# Fitting a nanobody to a charged patch on a tRNA-binding protein

How do you cover greasy side chains when charges lie all around them? That is the problem at this site on a tRNA-binding protein from Solobacterium. Leucine, isoleucine and methionine sit among both acidic and basic residues, and burying a charge without a partner is costly.

Nothing here was measured: all structures and outcomes are computational predictions.

Target sequence: MAAEVKKEVSFDVFGQLDFRAGTILKVEDVEKSTKLTKLTVDLGEEEPRTIVCSLREVREDYQSVAGKQALFLVNLAPRKIMGIESHGMLVTLGYDDGIADTLLFPEHPLPNGTRAS

Starting nanobody: DVQLVESGGGLVQPGGSLRLSCAASESISNVYLMAWYRQGPGEQRELVAVIYRLGSTDYADSVKGRFTISRDNAKNMVYLLMSNLRPEDTAVYYCNRGENDPWGQGTQVTVSS

Computed backbone of the complex, before any changes:
Amino acid sequence: MAAEVKKEVSFDVFGQLDFRAGTILKVEDVEKSTKLTKLTVDLGEEEPRTIVCSLREVREDYQSVAGKQALFLVNLAPRKIMGIESHGMLVTLGYDDGIADTLLFPEHPLPNGTRAS
Amino acid sequence: DVQLVESGGGLVQPGGSLRLSCAASESISNVYLMAWYRQGPGEQRELVAVIYRLGSTDYADSVKGRFTISRDNAKNMVYLLMSNLRPEDTAVYYCNRGENDPWGQGTQVTVSS
């Protein structure tokens, strides 16, 4: 059985979120954490971003995401997580359902920074 | 910003136990982690325990086996159960989302014979 659907939101709420394709260039462990992963992500901007995620919490094969293109929320307010400033969020499937996180891939490779709609 | 209020500290003898509480003003169910830190007299603030979104945990070596972090997402609460307390555990204890929030006042734990 699928989880209960969250409260309805207006289309304006969705329009405020900026999701884009990005390529994971590097995957690094976070000091003093056995669960957090530091990603270096190419989103088509002048410099790659640092994005902290929790891939290690649910999957042992977390290094394998290096080189893959995935979906990112890019307009999340920056957050300092374990001394690392994180700019955005990796979007995955499975985390809330107790399933090892799976990336969302574009059907075909895209230019980095390509927007979702 | 989330407001985080620590409580449950006090004076306790070595070997004793305390349970610290951290009340959050907003939902904590979707944050990556919640953590307890402590700062002893003249010391830098140090990470003590971490609980991640799915309930897995990390602990500083100095507290492994003695402290337990837990969370209650329905109540927006994080707890630190401290057992077999030692004088070196004396500190002000703070909760935070991995240094993402302003530090609160903390709660004083004093372990004294």
């Amino acid at each position: 059985m699928a989880a209960e659907v969250k409260k309805e939101v207006s289309f304006d709420v969705f329009g405020q979120l900026d999701f884009r394709a990005g390529t994971i260039l590097k995957v690094e462990d976070v000091e003093k954490s056995t669960k957090l992963t530091k990603l270096t992500v190419d989103l088509g901007e002048e410099e790659p971003r640092t994005i902290v995620c929790s891939l290690r919490e649910v999957r042992e094969d977390y290094q394998s995401v290096a080189g893959k293109q995935a979906l990112f929320l890019v307009n999340l307010a920056p957050r300092k997580i374990m001394g690392i400033e994180s700019h955005g969020m990796l979007v995955t499937l499975g985390y809330d359902d107790g399933i090892a996180d799976t990336l969302l891939f574009p059907e075909h490779p895209l230019p980095n920074g390509t927007r979702a709609s | 910003d989330v407001q985080l209020v620590e409580s449950g500290g006090g004076l306790v003898q070595p070997g004793g136990s305390l349970r610290l509480s951290c009340a959050a003003s907003e939902s904590i169910s979707n944050v990556y982690l919640m953590a307890w830190y402590r700062q002893g007299p003249g010391e830098q603030r140090e990470l003590v325990a971490v609980i991640y979104r799915l309930g897995s945990t990390d602990y500083a070596d100095s507290v492994k086996g003695r402290f337990t972090i837990s969370r209650d997402n329905a109540k927006n609460m994080v707890y630190l159960l401290m057992s077999n307390l030692r004088p070196e555990d004396t500190a002000v204890y703070y909760c935070n989302r991995g240094e993402n929030d302003p530090w609160g006042q903390g709660t004083q734990v004093t372990v004294s014979s």

Numbering runs sequentially along each chain, not by an antibody scheme. Target residues are labelled as such, and all others belong to the nanobody, whose binding loops are CDR1, CDR2 and CDR3. Each variant is built on the running best.

## 1. S29Y and Y32M

In CDR1, S29 has no stable contact, while Y32 rests against target I81. Replacing both gives a variant that scores above the starting design and becomes the running best.

M32 keeps target I81 and also reaches target L36 and V52, whereas Y29 finds no steady partner. Flexible methionine plausibly suits this hydrophobic cluster, though the paired change leaves the credit uncertain.

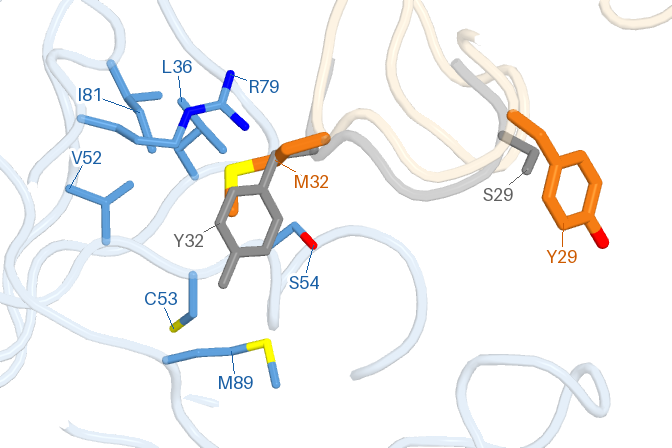
Y32M and S29Y near target L36, V52 and I81, with old side chains gray, new ones orange and target residues blue. Here and below, any dashes link polar atoms that lie close in one sampled model; the text follows the consensus of the predictions, so the two can differ.

## 2. D58E

D58 in CDR2 touches target S33 and hydrogen-bonds to the side chain and backbone of target T34. Lengthened to glutamate, it scores below the running best.

E58 makes the same contacts, but L33 loses target L36. The extra carbon may nudge the neighboring packing.

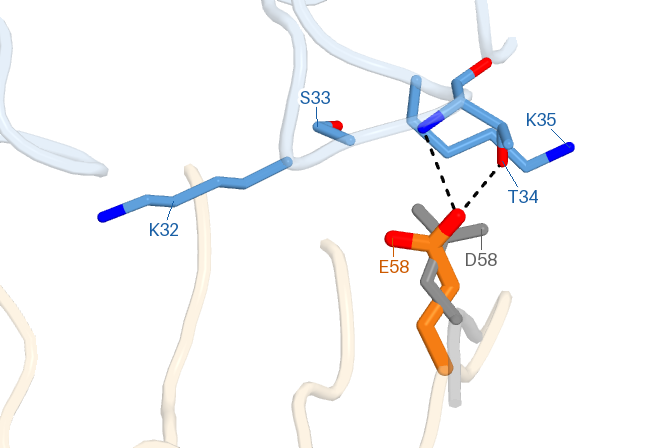
D58E beside target S33 and T34.

## 3. S56T

S56 in CDR2 lies against target K35 and hydrogen-bonds to target E57. Threonine scores about level with the running best, so serine stays.

T56 preserves these contacts, suggesting that its added methyl fits but contributes little.

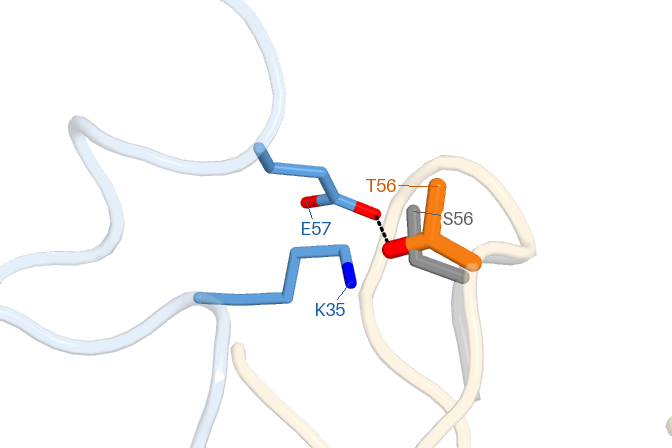
S56T with target K35 and E57.

## 4. L33A and D58G

These replacements trim L33, which meets target L36 from CDR1, and D58, the partner of target T34. The variant scores far below the running best.

No reliable binding pose emerges. Removing hydrophobic packing and hydrogen bonds together may leave too little to position the nanobody.

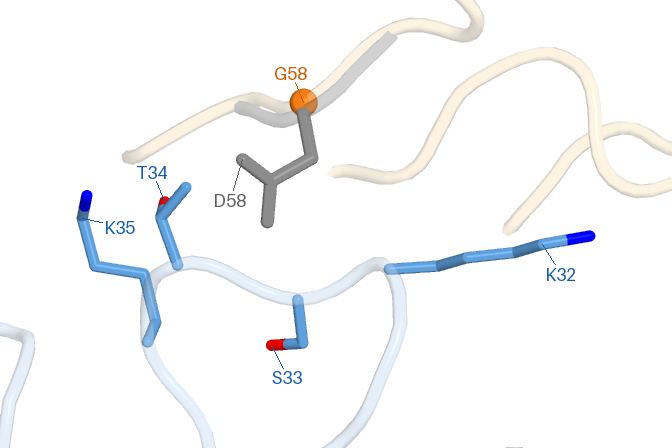
D58G, overlaid on the earlier pose, near target S33 and T34.

## 5. G55Y and D58N

In CDR2, G55 makes a backbone hydrogen bond to target E57, and D58 bonds to target T34. With tyrosine and asparagine there, the score falls far below the running best.

The complex is too uncertain to interpret. New bulk at 55, lost charge at 58, or both could be responsible.

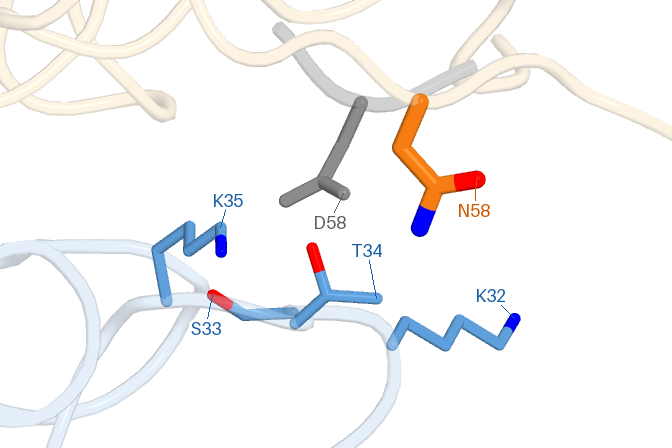
D58N alongside target K32 through K35.

## 6. Y52E

Y52 in CDR2 hydrogen-bonds to target S33 and lies against target K35 and L36. Glutamate in its place scores far below the running best.

The nanobody has no dependable placement. An acid might look attractive beside a lysine, but it probably cannot replace the ring's packing surface and reach.

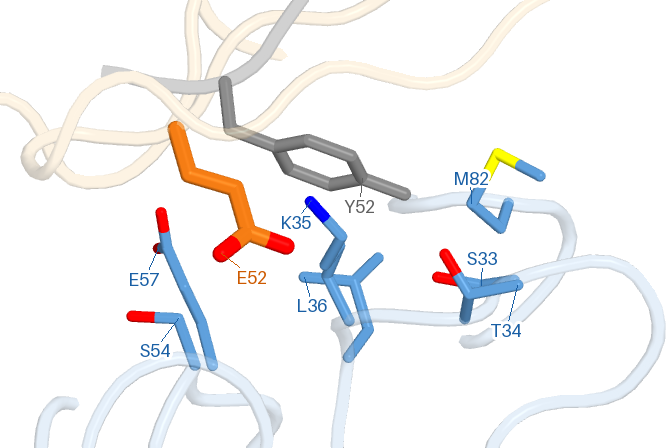
Y52E among target S33, K35 and L36.

## 7. Y52F and D58K

Here Y52 loses the hydroxyl that bonds to target S33, and D58, beside target T34, reverses charge. The pair scores far below the running best.

The prediction settles on no convincing pose. Lost hydrogen bonds could explain this, as could repulsion from target K32 and K35.

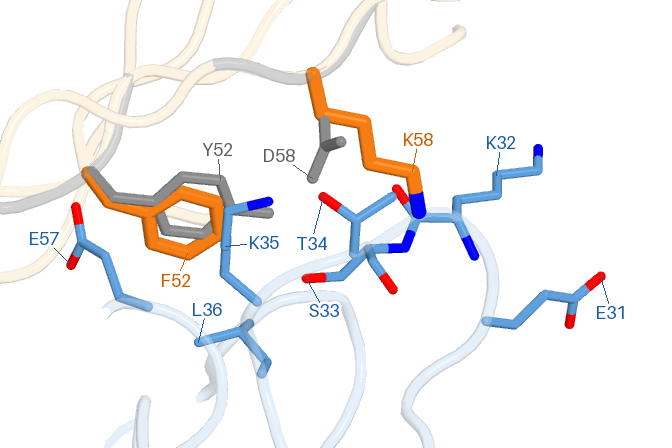
Y52F and D58K, overlaid on the earlier pose, with target S33, T34 and K35.

## 8. R97Y and N100D

In CDR3, R97 sits near the like charge of target R79, which N100 touches. This variant scores above the running best, and both replacements carry forward.

Y97 makes a backbone hydrogen bond to target R79, while D100 forms a salt bridge with it and touches target K80. Trading repulsion for attraction likely helps along this basic strand.

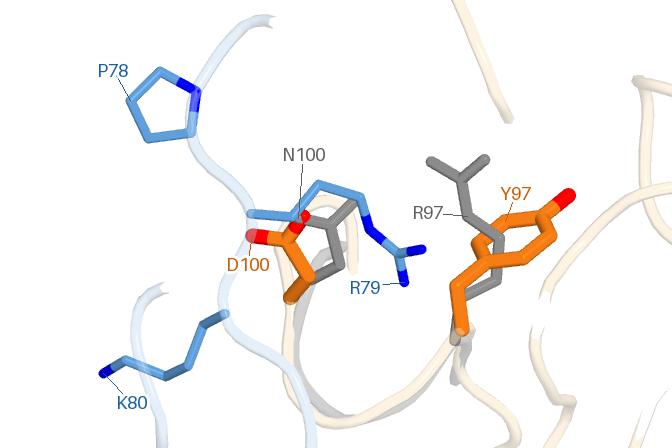
R97Y and N100D facing target R79 and K80.

## 9. L33W and G98L

L33 contacts target L36 and M82, and G98 in CDR3 pairs backbone to backbone with target M82. Enlarging both puts the score far below the running best.

Those contacts disappear, with W33 touching target I81 and L98 touching target R79 instead. The added bulk may prevent the backbones from approaching closely.

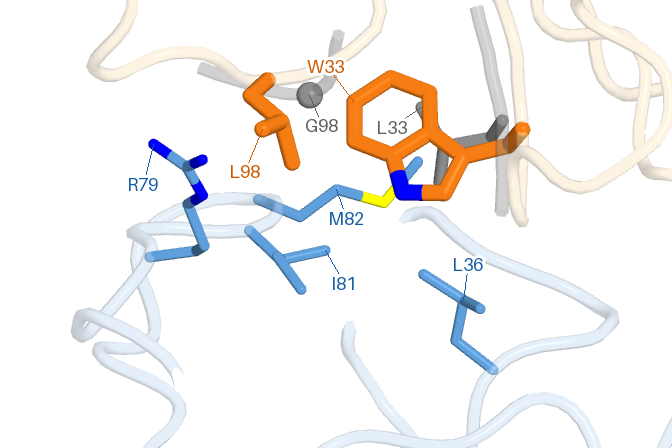
L33W and G98L around target L36, R79, I81 and M82.

## 10. Y52R and D58N

Y52 and D58 together engage target S33 through L36. The arginine and asparagine version scores far below the running best.

There is no trustworthy pose to inspect. Both replacements make CDR2 more positive, which probably suits this lysine-bearing loop poorly, and the aromatic ring is gone too.

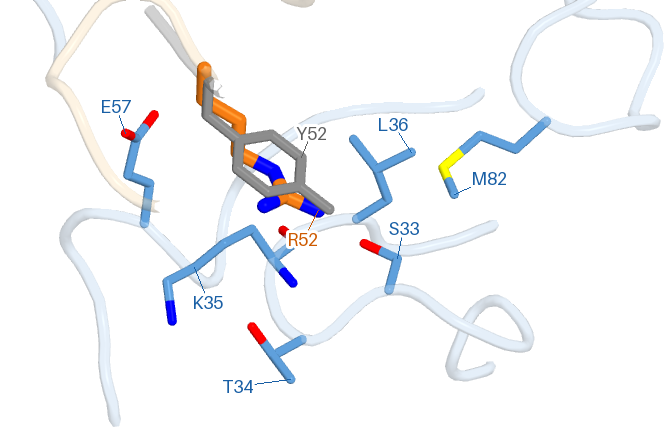
Y52R, overlaid on the earlier pose, near target S33, K35 and L36.

## 11. R53K and D100L

R53 in CDR2 touches target Y95 and forms a salt bridge with target D96, while D100 pairs with target R79. Their replacements score below the running best.

K53 retains arginine's contacts, but L100 only grazes target R79 and K80. The missing salt bridge at 100 is the likelier cause, though it is not isolated.

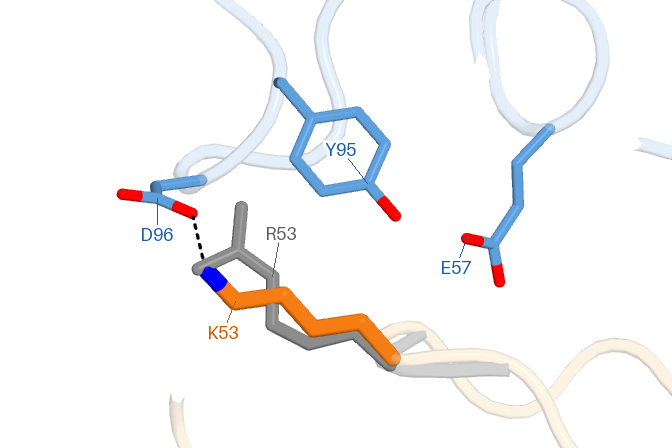
R53K beside target Y95 and D96.

## 12. L54F

L54 in CDR2 sits against target E57 and Y95, with a backbone hydrogen bond to the former. Phenylalanine scores above the running best and is kept.

F54 holds those contacts and adds target S54, V58 and D101, while Y29 now engages target Y95 and D96. Broader packing apparently outweighs the losses, which include the R53 salt bridge.

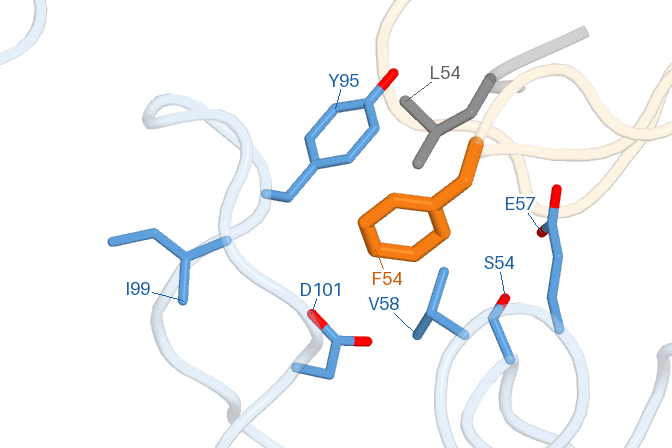
L54F among target S54, E57, V58, Y95 and D101.

## 13. Y97G and D100F

Y97 now just brushes target I81, while D100 bonds to target R79 and K80. With glycine and phenylalanine, the design scores far below the running best.

Neither new residue holds a contact, and Y29 loses its partners too. Removing the acid and loosening CDR3 may both contribute.

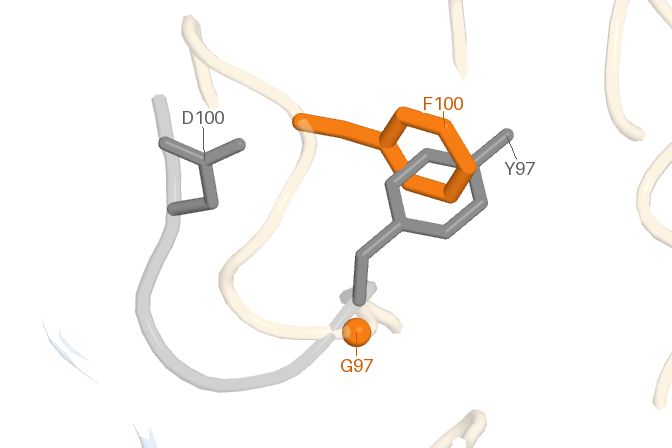
Y97G and D100F, with the old binder overlaid on the new pose and no target residue near enough to draw.

## 14. M32W

M32 nestles among target L36, V52, C53 and I81. Tryptophan here scores far below the running best.

W32 gives up target L36 and V52 for target S54 and M89. The rigid ring probably cannot follow methionine into the cluster.

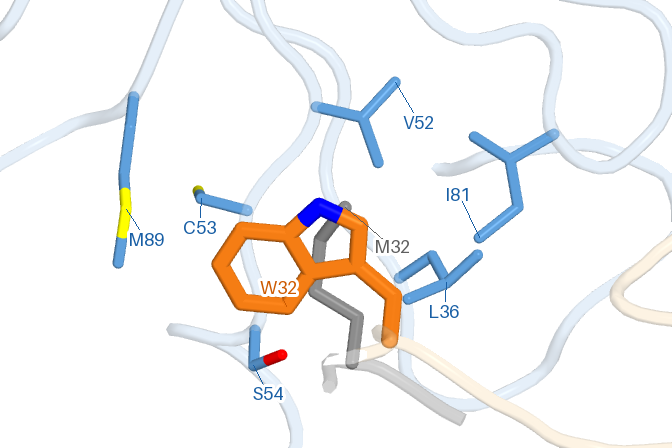
M32W with target L36, V52, I81 and M89.

## 15. G55R and D58E

G55 has its backbone bond to target E57, and D58 touches and bonds to target T34. The combination scores above the running best and takes its place.

R55 keeps the backbone bond and adds a hydrogen bond to target Y95, as does framework N73. E58 still bonds to target T34. Since D58E alone scored lower earlier, R55 is the likelier contributor, although the surrounding design has since changed.

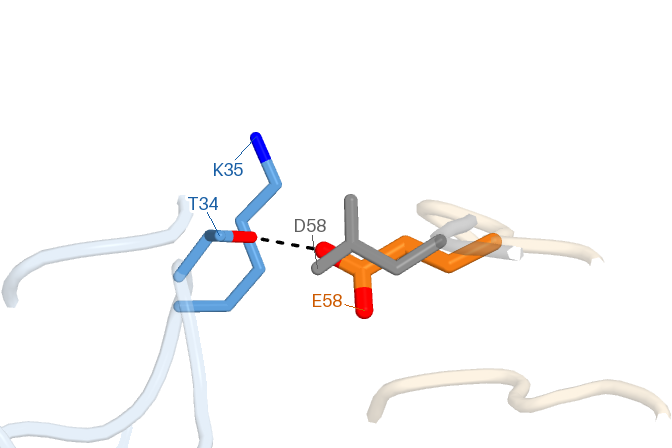
D58E next to target T34 and K35.

## 16. R53Y

R53 now rests on target Y95 and makes backbone hydrogen bonds to target E57 and Y95. The tyrosine variant scores far below the running best.

Its placement is uncertain, so contacts cannot explain the drop. A stiff ring may disturb the loop's fit.

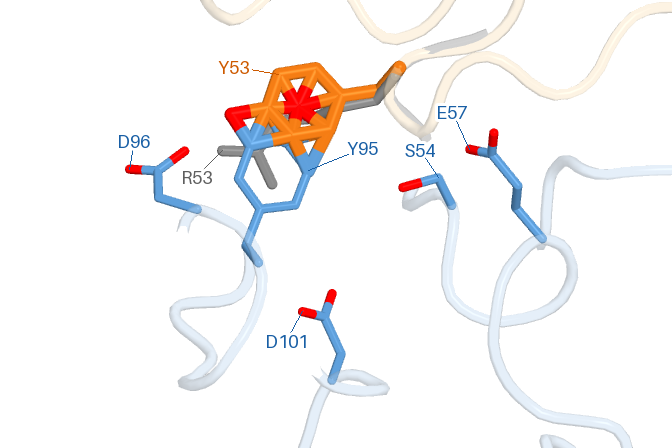
R53Y near target E57, Y95 and D96.

## 17. Y29D and S56W

Y29 contacts target Y95 and D96, while S56 touches target K35 and bonds to target E57. Replacing both leaves the score far below the running best.

D29 has no stable partner, and W56 still packs but loses the hydrogen bonds. Aspartate may be repelled by target D96, and tryptophan may crowd the loop.

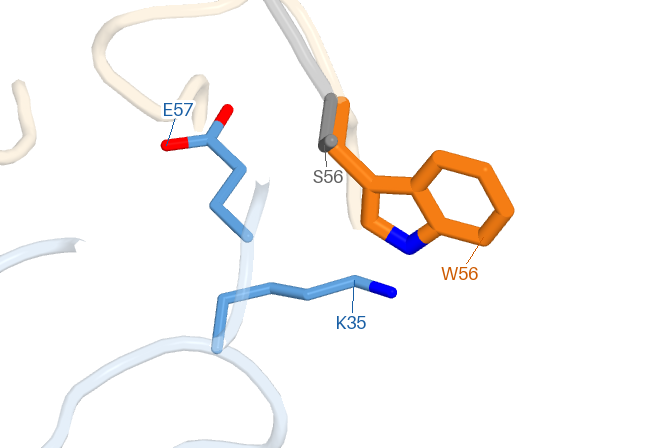
S56W against target K35 and E57.

## What this target wants

The overall best is variant 15, carrying S29Y, Y32M, L54F, G55R, D58E, R97Y and N100D. It scores far above the start, with a confidently predicted interface.

Final sequence: DVQLVESGGGLVQPGGSLRLSCAASESIYNVMLMAWYRQGPGEQRELVAVIYRFRSTEYADSVKGRFTISRDNAKNMVYLLMSNLRPEDTAVYYCNYGEDDPWGQGTQVTVSS

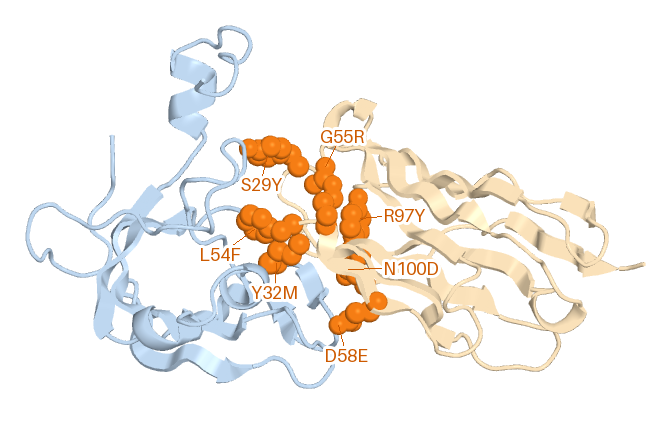
The final complex, with the target pale blue, the nanobody pale orange and changed side chains as orange spheres.

The predictions favor hydrophobic side chains matched to their surroundings: flexible methionine at 32 for target L36, V52 and I81, and phenylalanine at 54 against target V58 and Y95. Much of the remaining interface rests on CDR2, where they favor tyrosine at 52, a long basic residue at 53, a small hydroxyl residue at 56 for target E57, and an acid at 58 for target T34. Y29 and R55 add contacts around target Y95. In CDR3, the preferred arrangement keeps G98 against the backbone of target M82, with a neutral residue at 97 and an acid at 100 near target R79 and K80.

The predictions disfavor tryptophan at 32, glutamate at 52 and tyrosine at 53. Paired replacements also caution, less directly, against large side chains at 33, 56 and 98, and against removing the acids at 58 and 100.